# Mutating a minibinder against a GYD domain-containing protein

The target was a GYD domain-containing protein.

Target sequence: MHFCLTGQYTPRALNAILENPATNRQEAARKLVEAAGGKLVSMYSVAADGPGVLVIFDVPDPSTAPAISGLTVTAGTLQNVKLVRLFTQDEIKQVRQNAAKLRSSYSPPGS

Starting minibinder sequence: GLRILSYTVERLERSIRIYADVAAPGLDERRARNSFAFVLSAMGFPYDPDFDDEEEGGENVRLVAVERLSPNTMRLTFIVRQ

Folding the sequences together gives this model.
């Protein structure tokens, strides 16, 4: 299952980065995701809402994704953390096929 | 050394404005301005000192103000283009 995690570095994390500018945050994220049995897909710095990151990862267990996002909060690394499940194009195709099978059984408002 | 005490973010149409409060013993405007590159680096914002496009203003990040808040604390105000 694919997930997208976004958040902004806390002042605590920024000060830690100032003190150790050689830190490799992508390698740290990769280690955590691999320890969870998953794979890091991509990681980006994002300026949209502050000093942010965007991380796409793949994990086999749905409970693992909230554990990863929760650790970034409790460790004091990120704030304003959001976790979004991503559907692959194969997954969304199956969702659309299932919806097509159910269409005749649904009465939308104003019908 | 220099520490980031807090920051706040204001969304603009095609950019963000950041107010970063920085502190150090005896901090003055020169040291605060010189610290800007380190603050940007810690925040992970792209800054290319070798890219200078005079027609477009040249930079994806612009320091717009440095203000004293207290004897050891100054506010850096800067814009990050998206």

All structures here were modeled, so every effect on binding is a prediction rather than a measurement.

1. The starting binder, the initial reference, received Y7F+R11K. Its first-strand Tyr7 packed against target Pro11, Leu14 and Pro51 and hydrogen-bonded to Gln79 and the Tyr9 backbone, while its Arg11 formed a salt bridge with target Asp49. The pair was predicted to reduce affinity greatly, and no reliable complex emerged. Phenylalanine lacks tyrosine's hydrogen-bonding hydroxyl, a possible cause, although this design alone could not separate the mutations.

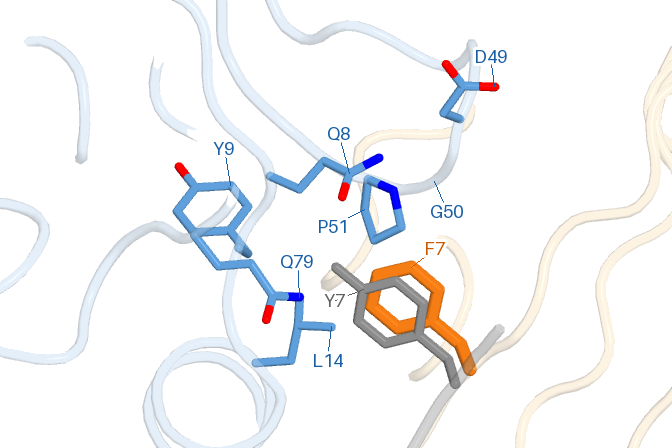
Y7F near target Tyr9, Leu14, Pro51 and Gln79, with the old side chain gray, the new one orange and target residues blue. In every panel, a dashed line is a polar contact in that particular model; the discussion ignores those that don't recur across predictions.

2. Y7N+V9T replaced the same tyrosine along with binder Val9, which rested against target Asp49 and Gly50. The predicted effect on binding was strongly negative, and the reference stood. The binder could not be placed with confidence. Asparagine has neither the reach nor the ring of tyrosine, and threonine adds polarity, so either could have disrupted packing.

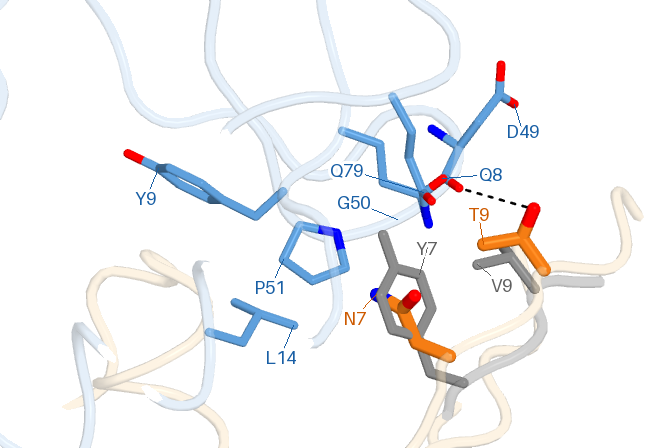
Y7N+V9T with target Tyr9, Leu14, Asp49, Gly50, Pro51 and Gln79.

3. R3I removed a first-strand arginine that packed on target Asn15 and formed a salt bridge with target Glu19. It was predicted to be unfavorable for binding and was dropped. Ile3 only grazed Asn15. Binder Tyr7 also lost its bond to Gln79, Ala42 its packing on Ile17, and Gln82 its bond to the Ala48 backbone, suggesting a disturbance that spread along the interface.

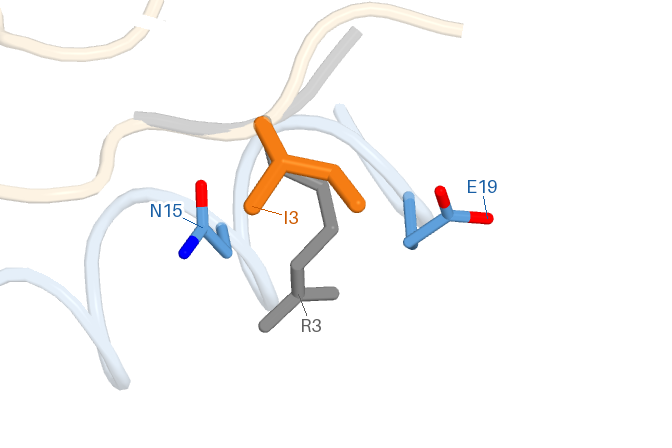
R3I beside target Asn15 and Glu19.

4. Y7R+F45L exchanged two binder aromatics: Tyr7, which lay against target Pro11, Leu14 and Pro51, and the loop residue Phe45, which covered target Ala47, Gly50 and Pro51. Predicted binding suffered severely, leaving the reference unchanged. No dependable binding mode was found. Both rings had touched Pro51, and aromatic faces pack well against proline, so losing them together may have been costly.

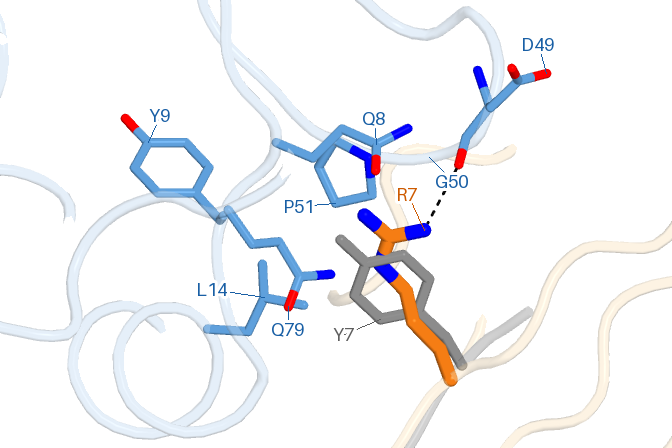
Y7R with target Tyr9, Leu14, Pro51 and Gln79.

5. R3F put an aromatic ring in place of the binder arginine that contacted target Asn15 and Glu19. In the modeled complex this was an affinity-reducing change, and it was not kept. Phe3 still packed on Asn15, and binder Ile16 gained contact with target Ala48, but the salt bridge was gone. A hydrophobic group probably suited this polar patch less well than arginine.

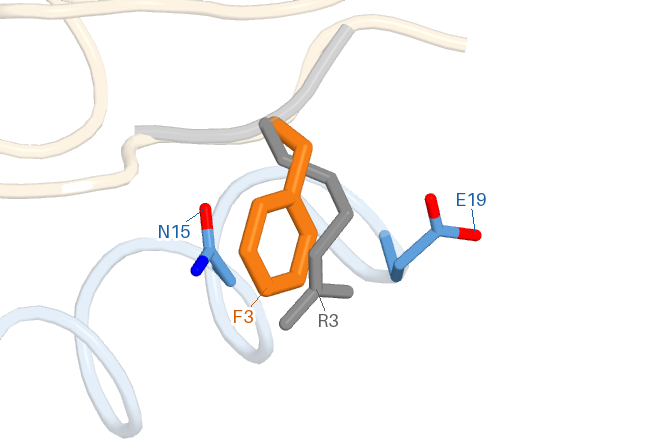
R3F beside target Asn15 and Glu19.

6. S6D+Y7Q altered binder Ser6, which only brushed target Pro11, and Tyr7, with its packing and its bonds to target Tyr9 and Gln79. The computed effect on binding was sharply negative, so the reference remained. The model gave no trustworthy arrangement. Glutamine can hydrogen-bond but offers little nonpolar surface, a plausible handicap, though the added charge of Asp6 could also have contributed.

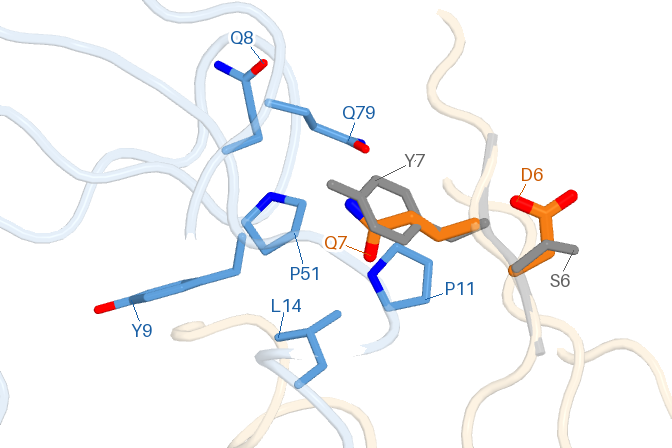
S6D+Y7Q laid onto the earlier design's pose, with target Tyr9, Pro11, Leu14, Pro51 and Gln79.

7. R11K alone shortened the first-strand side chain that paired with target Asp49. It was predicted to be favorable for binding and became the new reference. Lys11 kept the salt bridge, while binder Arg3 lost its own with target Glu19, which was evidently dispensable here. These contacts did not explain the gain. The result did point to Y7F as the likely liability in design 1.

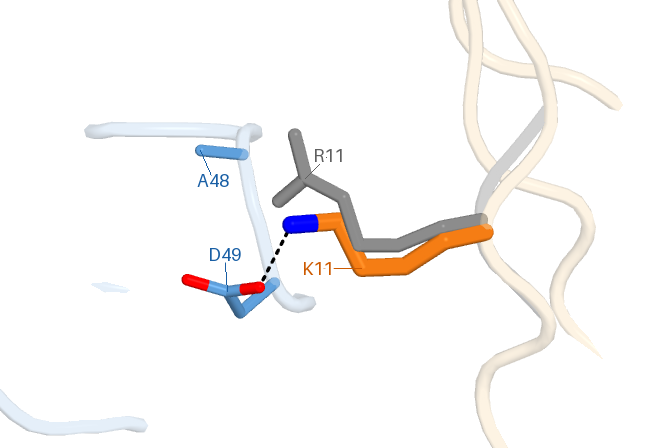
R11K beside target Ala48 and Asp49.

8. L2K+I4V was built on the Lys11 reference. Binder Leu2, in a loop, scarcely reached target Leu18, whereas Ile4 packed on the target's helical Leu14 and Leu18 and made a backbone hydrogen bond to Asn15. Modeled binding suffered, and the pair was discarded. Lys2 remained marginal, and binder Ile16 picked up target Ala48. Val4 kept the hydrogen bond but lost both leucines, making its shorter side chain the likelier cause.

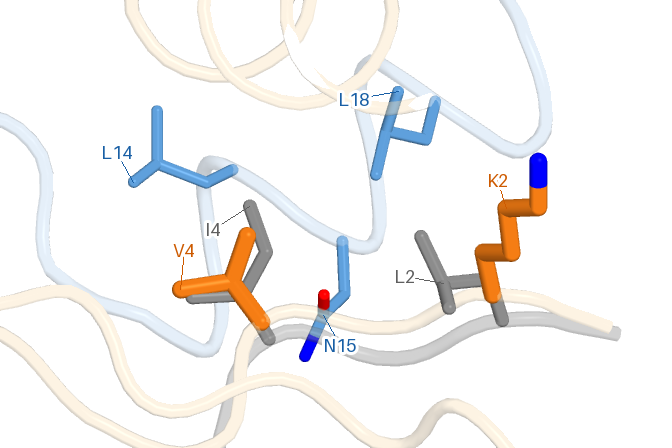
L2K+I4V with target Leu14, Asn15 and Leu18.

9. F45Y added a hydroxyl to the binder ring lying over target Ala47, Gly50 and Pro51. The variant was predicted to lower affinity and was set aside. Tyr45 still packed on Ala47 and Pro51 and now hydrogen-bonded to the Gly50 backbone, but binder Gln82 lost its bond to the Ala47 backbone. The new bond apparently did not repay the lost contacts and the cost of stripping water from a hydroxyl.

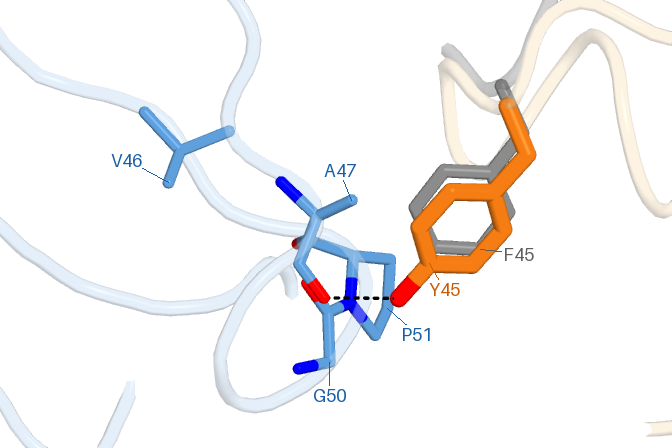
F45Y against target Val46, Ala47, Gly50 and Pro51.

10. M43L changed a methionine on the binder's first helix that packed against target Leu14 and Pro51. Its predicted effect on binding was heavily negative, and the reference was retained. No convincing complex formed in the model. Leucine is also hydrophobic, but it is branched and has less reach, so the site probably depended on methionine's slender, flexible shape.

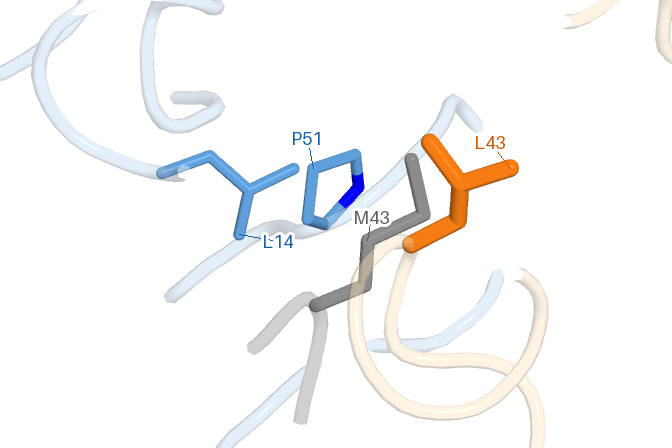
M43L with target Leu14 and Pro51.

11. R3H+M43D replaced binder Arg3, now packing only on target Asn15, and Met43, the partner of target Leu14 and Pro51. The combination was computed to be highly unfavorable for binding and was rejected. His3 packed on and hydrogen-bonded to Asn15, but Asp43 found no stable partner. The binder shifted: its Ile16 and Leu40 gained target Ala48 and Pro51, respectively, while Ala42 lost Leu18 and Phe45 lost Ala47 and Gly50. A charge at a nonpolar site was the likelier cause.

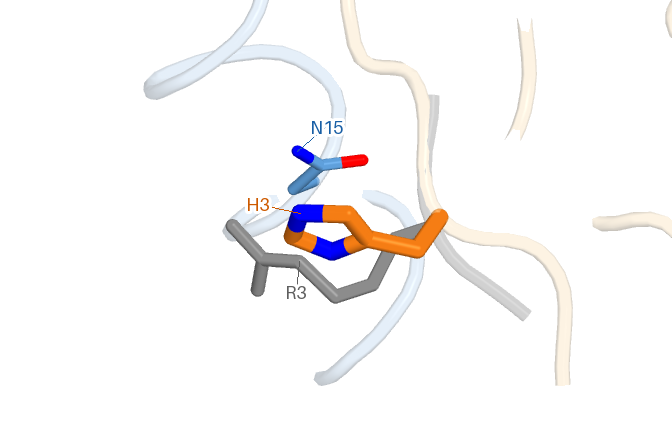
R3H beside target Asn15.

12. K11M+Q82R altered binder Lys11, paired with target Asp49, and the C-terminal Gln82, which bonded to the target's Ala47 backbone and packed on Ala48. Binding was predicted to suffer badly, so neither mutation was adopted. The binder's placement was uncertain. Uncharged methionine cannot form the salt bridge, and arginine brings bulk and charge to two small alanines, so either might have mattered.

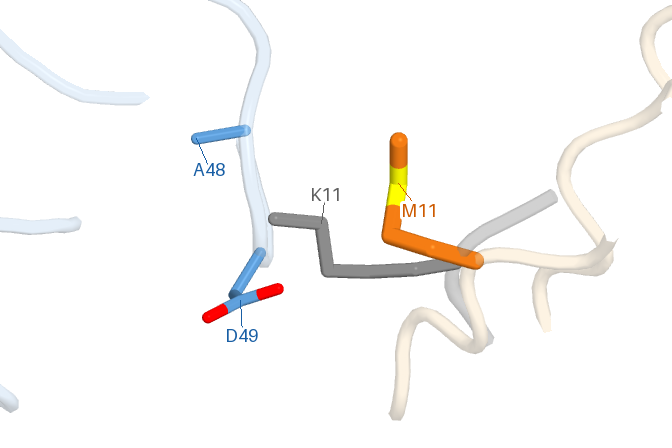
K11M beside target Ala48 and Asp49.

13. I4L+Q82R combined that terminal mutation, next to target Ala47 and Ala48, with an isomer of binder Ile4, which touched target Leu14, Asn15 and Leu18. In the model the pair was affinity-reducing, and the reference held. Leu4 retained Leu14 and the backbone bond to Asn15 but lost Leu18; Arg82 packed on Ala48 without bonding to Ala47. Either loss could have been responsible. Since Arg82 allowed a defined complex here, K11M looked more suspect in design 12.

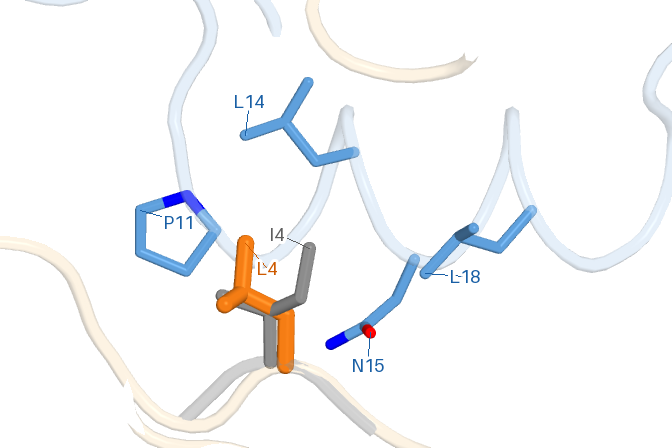
I4L with target Pro11, Leu14, Asn15 and Leu18.

14. L5M+V9K changed two first-strand residues: Leu5, in faint contact with target Pro11, and Val9, now packing only on target Asp49. The expected effect on binding was very negative, and both were dropped. No reliable pose was obtained. Lysine might seem a natural partner for Asp49, but it may have crowded a site sized for valine; a role for Met5 could not be excluded.

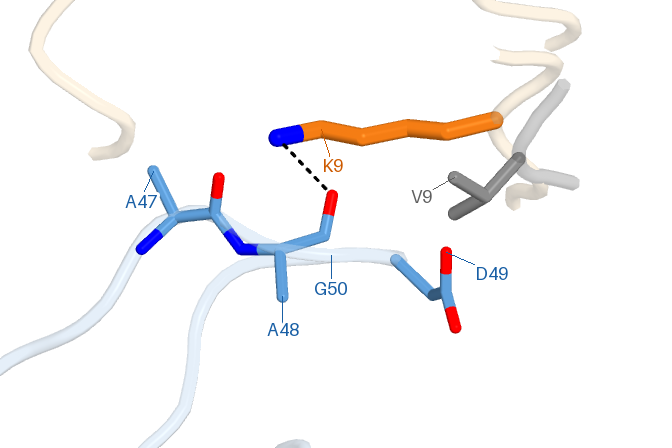
V9K near target Ala47, Ala48, Asp49 and Gly50.

15. R3N+F45R replaced binder Arg3, against target Asn15, and Phe45, against target Ala47, Gly50 and Pro51. The design was predicted to be extremely unfavorable for binding and was not carried forward. The model settled on no credible complex. Other residues at position 3 had permitted one, so suspicion fell mainly on charged Arg45 facing a largely nonpolar patch.

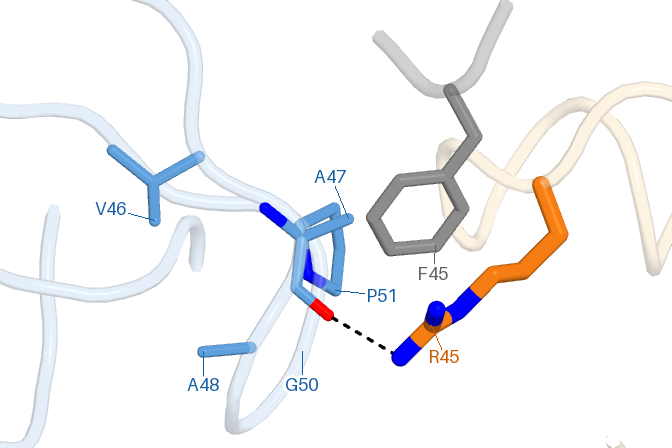
F45R near target Ala47, Ala48, Gly50 and Pro51.

16. F45H placed a smaller aromatic ring at the binder position covering target Ala47, Gly50 and Pro51. Computed binding suffered greatly, and the reference stayed. The binder had no well-defined position on the target. Aromaticity alone thus seemed insufficient: together with F45Y, this single mutation suggested a preference for a full-sized, wholly nonpolar ring.

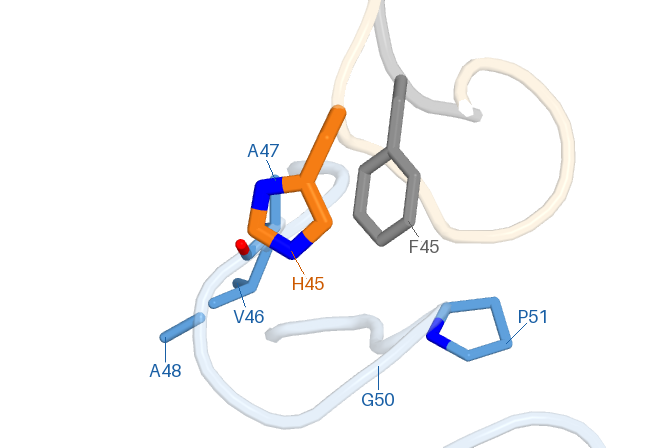
F45H near target Ala47, Ala48, Gly50 and Pro51.

17. K11D reversed the charge of the binder residue that formed the salt bridge with target Asp49. It was an affinity-reducing change in the prediction and was not retained. Asp11 sat close to Asp49, so repulsion between two carboxylates probably replaced the attraction. The contacts did not show why a defined complex survived here but not in design 12.

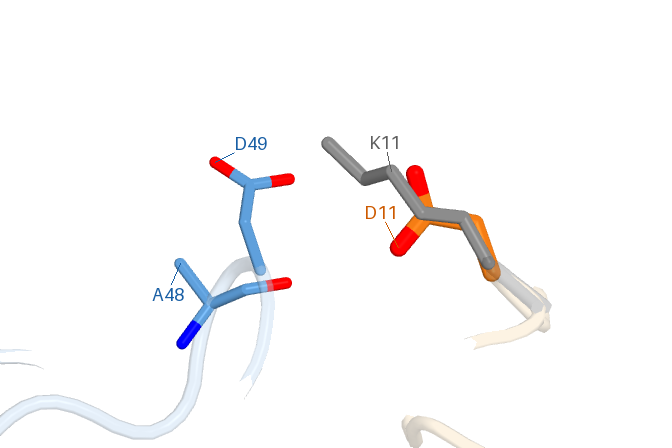
K11D beside target Ala48 and Asp49.

18. I18S shrank an isoleucine on the binder's second strand that had only slight contact with target Gly50. The predicted effect on binding was strongly negative, and the reference was unchanged. No dependable complex emerged. So small a contact could hardly explain this; isoleucine favors strands and may have supported the binder's own fold.

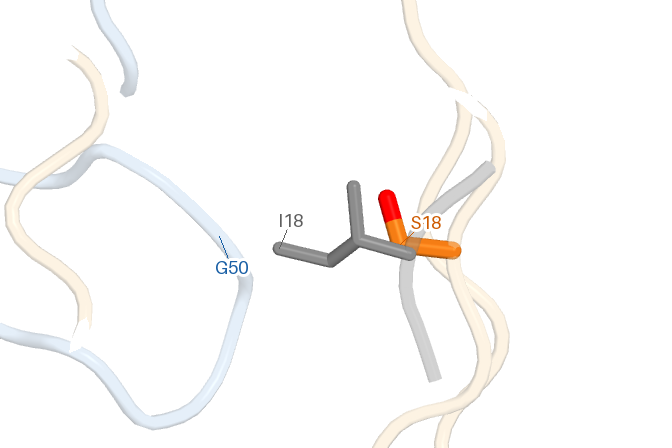
I18S near target Gly50.

19. F38R+Q82L replaced Phe38, on the binder's first helix and only grazing target Leu18, and Gln82, which bonded to the target's Ala47 backbone and packed on Ala48. The pair was predicted to be favorable for binding and became the reference. Arg38 packed on Leu18, presumably through the hydrocarbon part of its side chain, and Leu82 traded the hydrogen bond for packing on both alanines. Added nonpolar contact plausibly helped, but neither mutation was tested alone.

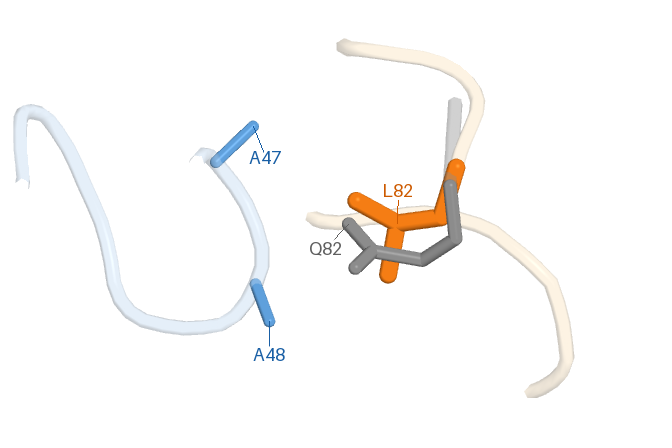
Q82L against target Ala47 and Ala48.

The best design overall carried R11K+F38R+Q82L. It had a confidently modeled interface and was predicted to bind far better than the starting binder.

Final minibinder sequence: GLRILSYTVEKLERSIRIYADVAAPGLDERRARNSFARVLSAMGFPYDPDFDDEEEGGENVRLVAVERLSPNTMRLTFIVRL

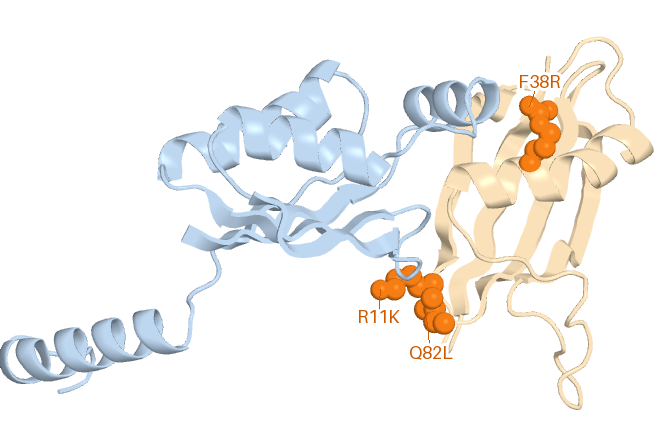
The whole final complex, with the target pale blue, the binder pale orange and side chains that differ from the start as orange spheres.

The predictions favored a binder that covered both the target's helical face, from Pro11 to Leu18, and its loop from Ala47 to Pro51. Binder Tyr7 and Met43 bridged the two. Position 7 appeared to need a ring with a hydroxyl, combining packing with bonds to target Tyr9 and Gln79, although it was never mutated alone. Position 43 favored a flexible, unbranched hydrophobic chain. Along the target helix, binder Ile4 reached both leucines and bonded through its backbone to Asn15, supported by Ala42 and Arg38. Along the target loop, the models favored a nonpolar phenyl ring at binder position 45, compact valine at 9, and a positive charge, preferably lysine, at 11 opposite Asp49. Leu82 suited the two target alanines, though its benefit was seen only alongside Arg38.

The predictions argued against polar or charged groups at binder positions 43 and 45, an acid at 11, and hydrophobic replacements for Arg3. They also discouraged shrinking binder Ile18, despite its slight contact, and assuming that conservative swaps such as M43L or F45Y would be harmless.